Tuning a nanobody against a pectinesterase inhibitor domain

The surface this nanobody covers is almost entirely helical, a mix of hydrophobic and charged side chains on a pectinesterase inhibitor domain-containing protein from Brassicaceae.

Target sequence: MKGLASISLDATTKKFNVTLTYYISVLKNVRGRVDFERYGTCIEEYGAAVDRFLPAVKADLKAKKYPEAMSEMKDVVAKPGYCEDQFAGESPVTARNKAVHDIADMTADIIKTL

Starting nanobody: DVQLQESGGGSVQAGGSLTLSCTASGLTFGTYSLGWYRQAPGKERELIATIFYGGRPVYKDSVQGRFIITRDNTGDNTKSTVTLQMNRLKPEDTAVYYCNTFDFATARMTWGQGTRVTVSS

The predicted pose of the binder on its target:
């Protein structure tokens, strides 16, 4: 289980990074303020996960601080939804956000068993 | 209220470099992006570069590799300085450059008063 949590966390981190790279590539070519705000929000939320929360989960799992790891992981699970909500029902990235949410949610379920 | 103070503009020959600076003060706790826009005569204001709270930069393609945006926060987190190092400047970079903040908690944008950059051929 501890090995499974680490493997799942690494996969979640990779998926966050790939998706973040995509949102950055889109932002470079946006033409309006509305799309800048939408993709900018996505970059901030996914970036926070990649830069702060996912590393914190990894460190806390290694230290066997499971309640702390779970708290941080719940924050990670929420990030794709914050991105999705910015589009107010007009999201062209729903499938991307769902895929990331689902792998993050799976990692949280694994951490819960610890 | 957020206050923005730009500096560093001026005139330079093509191929030269300039550094723009902007100090944002009056920030509340929260996540902010900081950025630079420009407006050339007769043209619309356009995004040049932005740097997100986590430090990730994004650039307009035409300045990628020539411009470098960096961000430095004070220890009290109510003040930030954003810097735009502009290298290998071209006459088409001539514009008024505006510092900008976006507050993700309130969805508010704040704009500086602008600093003029002139690149002569």
């Amino acid at each position: 289980m501890k090995g499974l949590a680490s493997i799942s966390l690494d996969a979640t981190t990779k998926k966050f990074n790939v998706t973040l790279t995509y949102y950055i590539s889109v932002l470079k070519n946006v033409r309006g303020r509305v799309d800048f705000e939408r993709y900018g929000t996505c970059i901030e939320e996914y970036g926070a996960a990649v830069d702060r929360f996912l590393p914190a989960v990894k460190a806390d799992l290694k230290a066997k601080k499971y309640p702390e790891a779970m708290s941080e992981m719940k924050d990670v699970v929420a990030k794709p939804g914050y991105c999705e909500d910015q589009f107010a029902g007009e999201s062209p990235v729903t499938a991307r956000n769902k895929a990331v949410h689902d792998i993050a949610d799976m990692t949280a379920d694994i951490i819960k068993t610890l | 209220d957020v206050q923005l103070q730009e500096s560093g503009g001026g005139s330079v020959q093509a191929g030269g470099s300039l550094t723009l600076s902007c100090t944002a003060s009056g920030l509340t706790f929260g996540t902010y992006s900081l950025g630079w826009y420009r407006q050339a005569p007769g043209k619309e204001r356009e995004l040049i570069a932005t740097i997100f709270y986590g430090g990730r930069p994004v650039y307009k393609d035409s300045v990628q590799g020539r411009f470098i945006i960096t961000r430095d926060n004070t220890g009290d987190n109510t003040k930030s300085t954003v810097t735009l190092q502009m290298n290998r400047l071209k006459p088409e970079d001539t514009a008024v450059y505006y510092c900008n903040t976006f507050d993700f908690a309130t969805a508010r944008m704040t704009w500086g008063q602008g600093t003029r950059v002139t690149v002569s051929s």

The structures are models, and calculation rather than experiment decides whether a change helps, harms or preserves binding. Each round alters the baseline, the best design so far, and its changes are kept only if they improve on it. Residues are numbered sequentially along each chain, not by an antibody scheme.

What happens with S33D and R56I? The binder's Ser33, in CDR1, has no stable contact, while its Arg56, in CDR2, lies against target Leu20 and forms a salt bridge with Asp51. The pair is predicted to weaken binding greatly, and no reliable complex emerges. Isoleucine cannot pair with Asp51, which may be part of the reason.

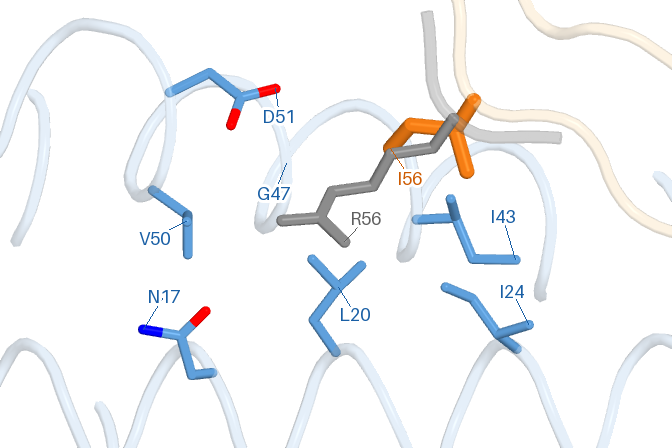
R56I near target Leu20, Ile24 and Asp51, with the old side chain gray, the new one orange and target residues blue. Here and below, any dashes link polar atoms that lie close in one sampled model; only those that persist from model to model count as bonds in the text.

How does CDR2 respond to G54N, V58E and Y59E? Gly54 grazes target Glu44 and Asp51, Val58 rests on Ile24, Leu27 and Lys28, and Tyr59 brushes Lys28. Predicted binding is sharply reduced, with no dependable docking. Although Lys28 offers a positive partner, Glu58 would probably put charge against hydrophobic side chains.

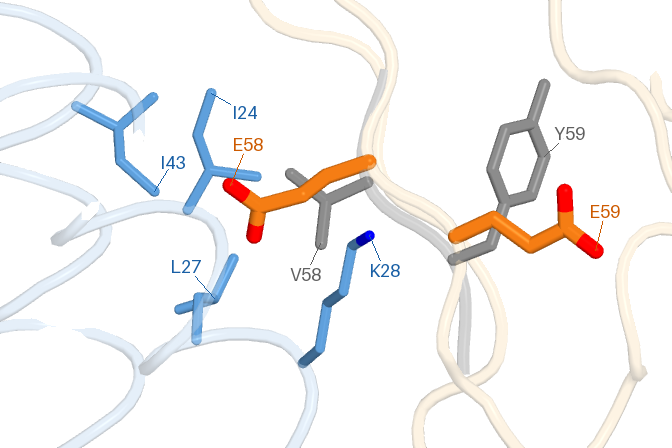
V58E and Y59E, laid onto the baseline pose, near target Ile24, Leu27 and Lys28.

What do Y53R and F104R do? Tyr53, in CDR2, hydrogen-bonds through its backbone to target Glu44, and Phe104, in CDR3, covers Gly40, Thr41 and Glu44. The combination is predicted to be deleterious, and its placement is uncertain. Arginine complements glutamate in charge, but may be a poor substitute for a flat ring over the helix.

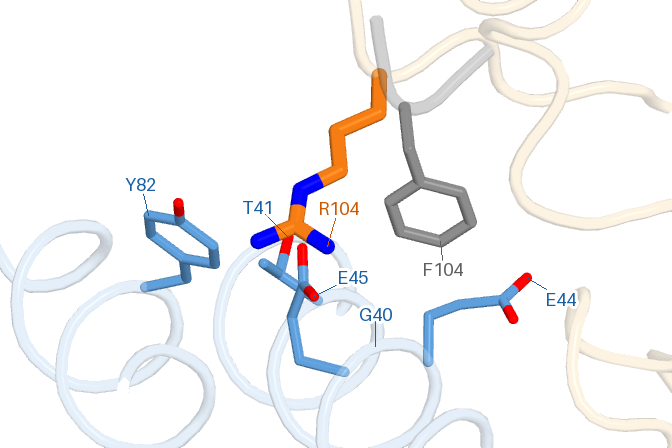
F104R, laid onto the baseline pose, near target Gly40, Thr41 and Glu44.

And R56W with V58Q? Arg56 meets target Leu20 and Asp51, and Val58 meets Ile24, Leu27 and Lys28. This variant is far inferior by the computed score and finds no convincing position. Removing a salt bridge while making a hydrophobic contact polar could explain that.

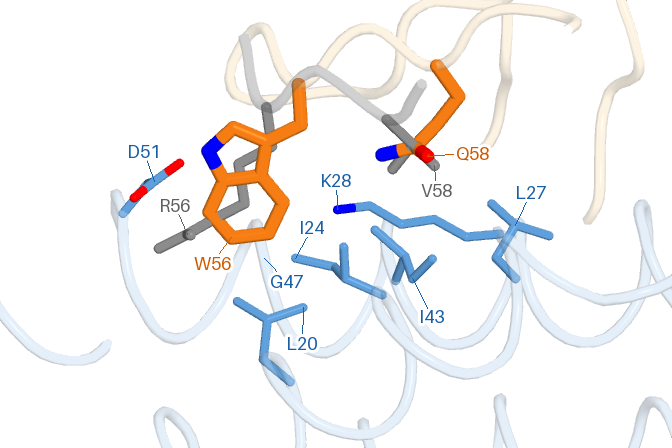
R56W and V58Q near target Leu20, Ile24, Leu27, Lys28 and Asp51.

How do Y53E and F104D fare? They replace the tyrosine whose backbone bonds to target Glu44 and the phenylalanine lying over Gly40, Thr41 and Glu44. Predicted binding falls steeply, and the model cannot settle on a complex. Both acids would sit near Glu44, so repulsion is plausible.

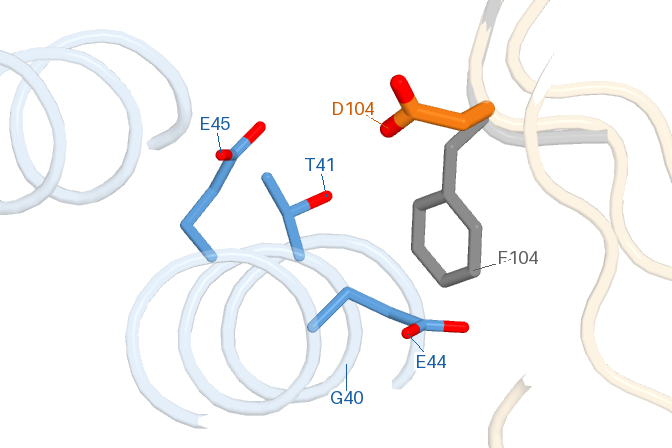
F104D, laid onto the baseline pose, near target Gly40, Thr41, Glu44 and Glu45.

What follows from Y53S and M109E? Tyr53 has its backbone bond to target Glu44, and Met109, in CDR3, leans on Arg33 and Phe36. The pair is predicted to strengthen binding greatly and becomes the baseline. Ser53 keeps the backbone bond and adds a side-chain hydrogen bond to Glu44, while Phe104 now reaches Phe36. Glu109 only grazes target Arg33, though their charges are complementary. Either change could be responsible.

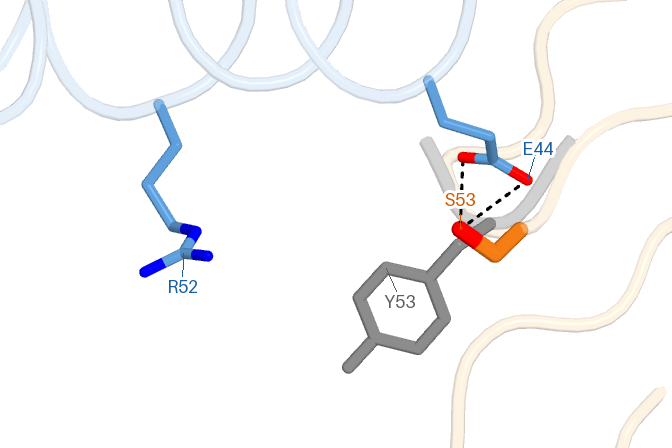
Y53S beside target Glu44 and Arg52.

Where do Y32K and S53R lead? Tyr32, in CDR1, brushes target Glu44, which Ser53 holds through backbone and side chain. Predicted binding is much reduced. The nanobody shifts, and Lys32 hydrogen-bonds to target Thr41 and Gln86, but Arg53 hardly meets Glu44. Despite other new contacts, binder Thr31, Phe52 and Phe102 lose their packing on Glu44, Ile43 and Phe36, respectively. The new bonds apparently do not repay those losses.

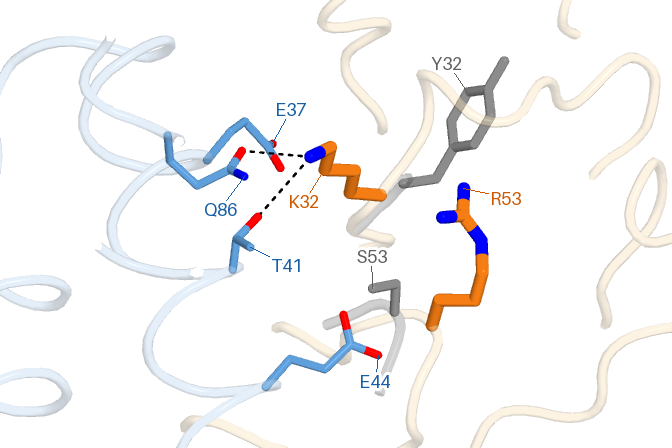
Y32K and S53R near target Glu37, Thr41, Glu44 and Gln86, with the old binder laid onto the new pose.

What about Y32N, F52Y and F104V? Tyr32 skims target Glu44, Phe52 in CDR2 sits on Leu27, Gly40, Ile43 and Glu44, and Phe104 spans Phe36, Glu37, Gly40, Thr41 and Glu44. The set is predicted to be strongly deleterious, leaving no trustworthy pose. A hydroxyl may fit badly at 52, and valine probably covers too little at 104.

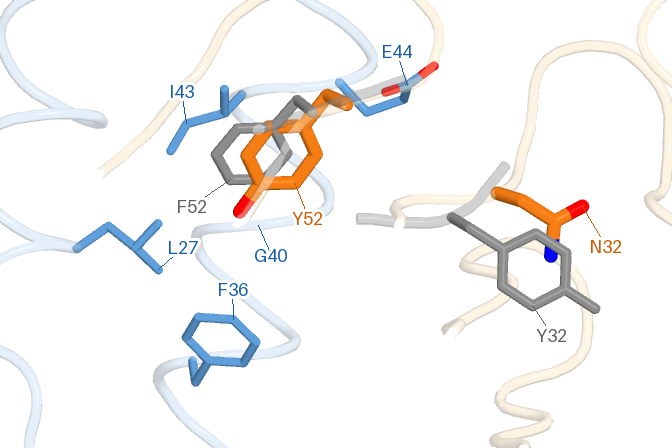
F52Y and Y32N near target Leu27, Phe36, Gly40, Ile43 and Glu44.

What is the effect of F52N and R56V? Phe52 lies among target Leu27, Gly40, Ile43 and Glu44, and Arg56 joins Leu20 and Asp51. Predicted binding drops heavily, and the docking is unresolved. The likely costs are a lost ring and a lost positive charge.

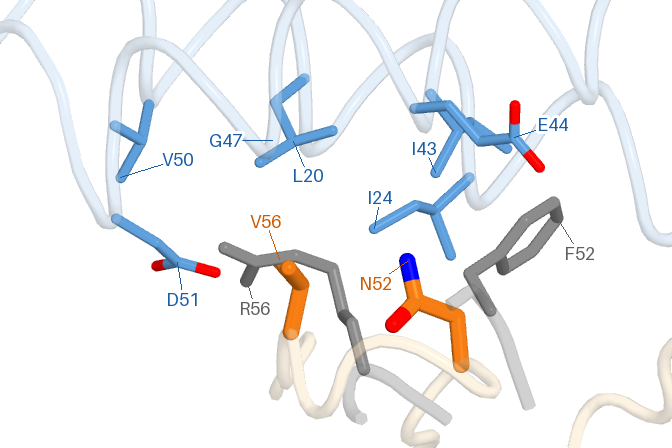
R56V and F52N near target Leu20, Ile43, Glu44 and Asp51.

How do S33D and F102P compare with the baseline? Binder Ser33 now lightly touches target Phe36 and Glu44, and Phe102, in CDR3, presses on Phe36 and Glu37. They are far inferior by the computed score, with no reliable arrangement. Aspartate brings negative charge toward Glu44, and proline may distort the loop as well as remove an aromatic contact.

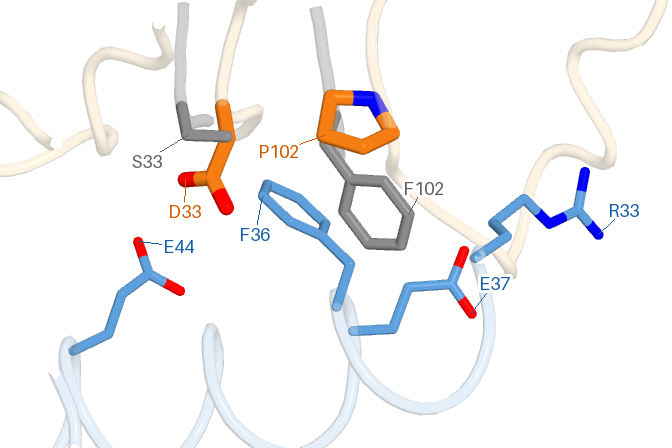
F102P and S33D near target Arg33, Phe36, Glu37 and Glu44.

What comes of S33K, S53W and G54R? Binder Ser33 skims target Phe36 and Glu44, Ser53 hydrogen-bonds to Glu44, and Gly54 grazes Glu44 and Asp51. The trio is predicted to weaken binding severely, and no clear complex forms in the model. Large side chains replacing small ones may crowd Glu44, whatever their charge.

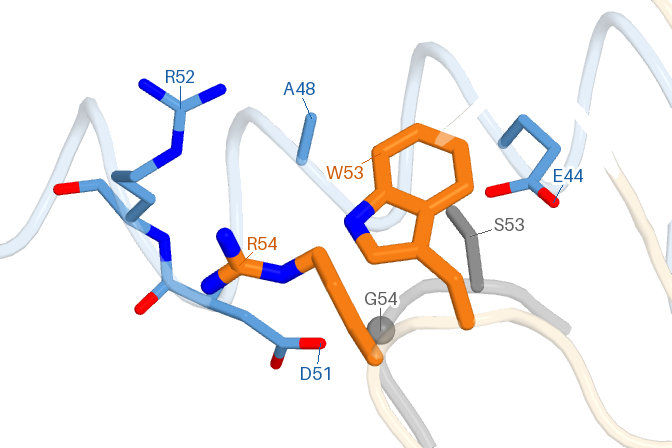
S53W and G54R, laid onto the baseline pose, near target Glu44, Ala48, Asp51 and Arg52.

Do Y32N and E109N make a difference? Tyr32 and Glu109 touch the target only lightly, at Glu44 and Arg33 respectively. Predicted binding is greatly reduced. Asn32 still brushes Glu44 and Asn109 packs against Arg33, but binder Thr31 leaves Glu44 and binder Asp61 loses its salt bridge to Lys28. Losing the negative charge near Arg33 may matter, though the local contacts do not explain so large a fall.

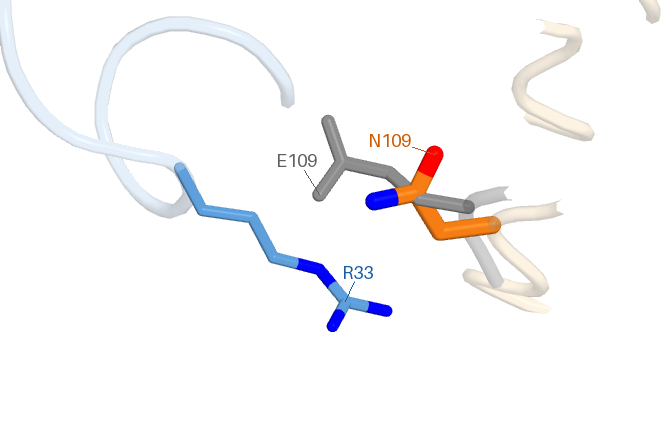
E109N beside target Arg33.

What do G55N, A107K and R108T bring? Gly55, in CDR2, has no lasting contact. In CDR3, Ala107 bonds through its backbone to target Arg33, and Arg108 grazes the same residue. Predicted binding is improved, and this becomes the baseline. Lys107 keeps the backbone bond and adds a hydrogen bond to target Gln86, Thr108 still grazes Arg33, and Asn55 makes no steady contact. Phe52 gains Phe36, while Val58 loses Ile24. The new bond may help, as may removing an arginine beside Arg33, but neither is tested alone.

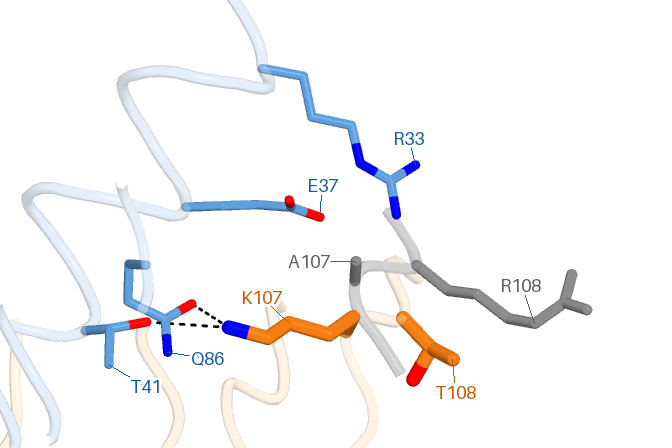
A107K and R108T near target Arg33, Glu37, Thr41 and Gln86.

How does the interface take T50H, S53K and F104H? Thr50, in CDR2, brushes target Leu27 and Phe36, Ser53 bonds to Glu44, and Phe104 stretches from Phe36 to Glu44. The set is predicted to be highly deleterious. His50 packs against Phe36, but Lys53 keeps only the backbone bond, His104 rests on Gly40 alone, and Lys107 loses its backbone bond to Arg33. The smaller, more polar ring at 104 seems unable to match phenylalanine's coverage.

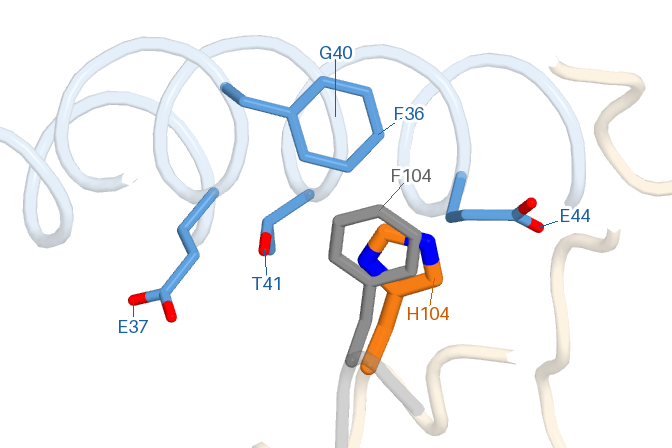
F104H near target Phe36, Glu37, Gly40, Thr41 and Glu44.

What happens under S53Q and E109N? Ser53 hydrogen-bonds to target Glu44, and in this baseline Glu109 packs against Arg33 and forms a salt bridge with it. Predicted binding is much weaker. Gln53 keeps the backbone bond but trades the side-chain bond for packing, and Asn109 hydrogen-bonds to Arg33 and Glu37. Binder Tyr37 and Thr50 gain contacts, while Arg56 leaves Ile24 and Phe104 leaves Phe36 and Glu37. Neutral amides may not replace serine's close fit and glutamate's charge.

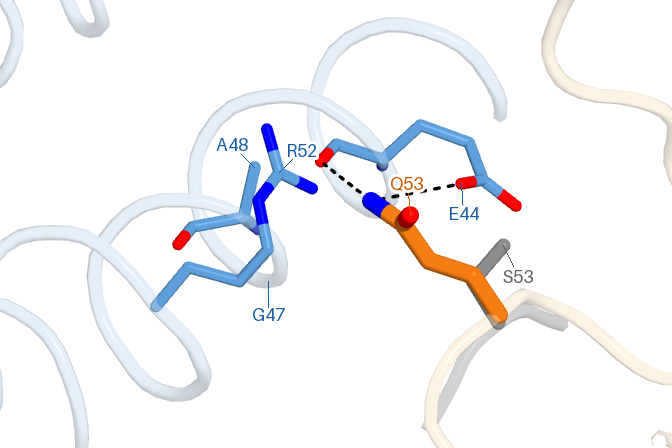
S53Q near target Glu44, Gly47, Ala48 and Arg52.

And R56N with Y59R? Arg56 runs along target Leu20 and Ile24 and pairs with Asp51, while Tyr59 skims Lys28. The variant is far inferior by the computed score. Asn56 makes only glancing contacts, with no salt bridge, and Arg59 still skims Lys28. Binder Leu47 loses Phe36, and Phe104 loses Phe36 and Glu37. Asparagine probably lacks both the reach and the charge this site favors.

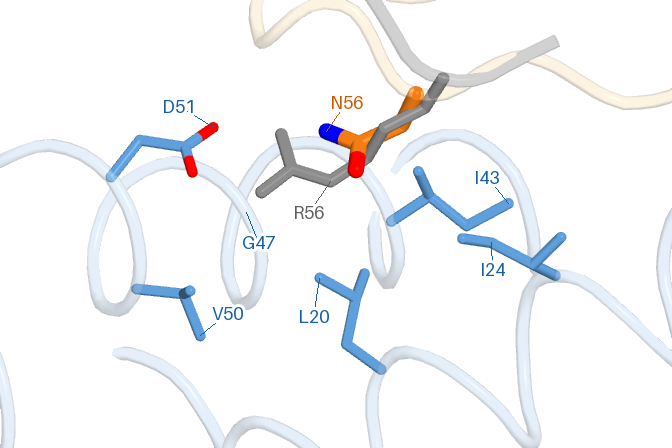
R56N near target Leu20, Ile24, Ile43, Gly47 and Asp51.

What results from S33G, R56K and F104I? Binder Ser33 grazes target Phe36, Arg56 engages Leu20, Ile24 and Asp51, and Phe104 covers the helix from Phe36 to Glu44. The changes are predicted to weaken binding greatly, and no pose is dependable. Keeping a positive charge at 56 and a hydrophobic residue at 104 does not suffice in this combination, so shape may matter too.

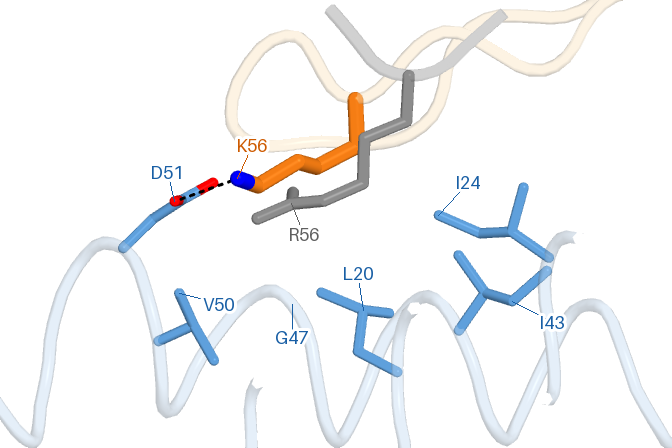
R56K near target Leu20, Ile24, Ile43, Gly47 and Asp51.

The best design overall carries Y53S, G55N, A107K, R108T and M109E. It is predicted to bind far better than the start, and its interface is modelled with confidence.

Final nanobody: DVQLQESGGGSVQAGGSLTLSCTASGLTFGTYSLGWYRQAPGKERELIATIFSGNRPVYKDSVQGRFIITRDNTGDNTKSTVTLQMNRLKPEDTAVYYCNTFDFATKTETWGQGTRVTVSS

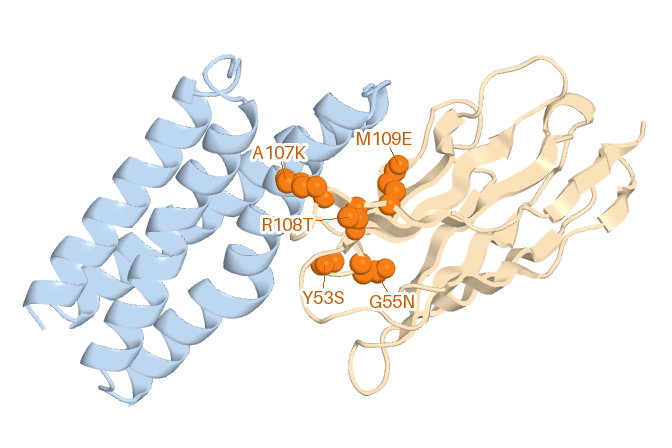
The final complex, with the target pale blue, the binder pale orange and side chains that differ from the start as orange spheres.

Because changes always come in groups, preferences at single positions remain inferences. The predictions favor an aromatic center, with binder Phe52 and Phe104 over target Gly40 and its neighbors, and Phe102 against Arg33, Phe36 and Glu37. Beside it, they favor a small hydrogen-bonding serine at 53 for Glu44, a long arginine at 56 for Leu20, Ile24 and Asp51, and a hydrophobic valine at 58 for Leu27 and Lys28.

Around the edge, the favored binder has Glu109 paired with target Arg33, and Lys107 bonded to Arg33 and Gln86. Its Thr31 rests on Glu44, while the framework contributes Leu47 against Phe36, Lys60 bonded to the backbone of Lys28 and Val30, and Asp61 paired with Lys28.

The predictions argue against replacing the phenylalanines or Arg56, putting polar residues at 58, swapping Glu109 for asparagine, and crowding target Glu44 with acids or bulky side chains, even positively charged ones.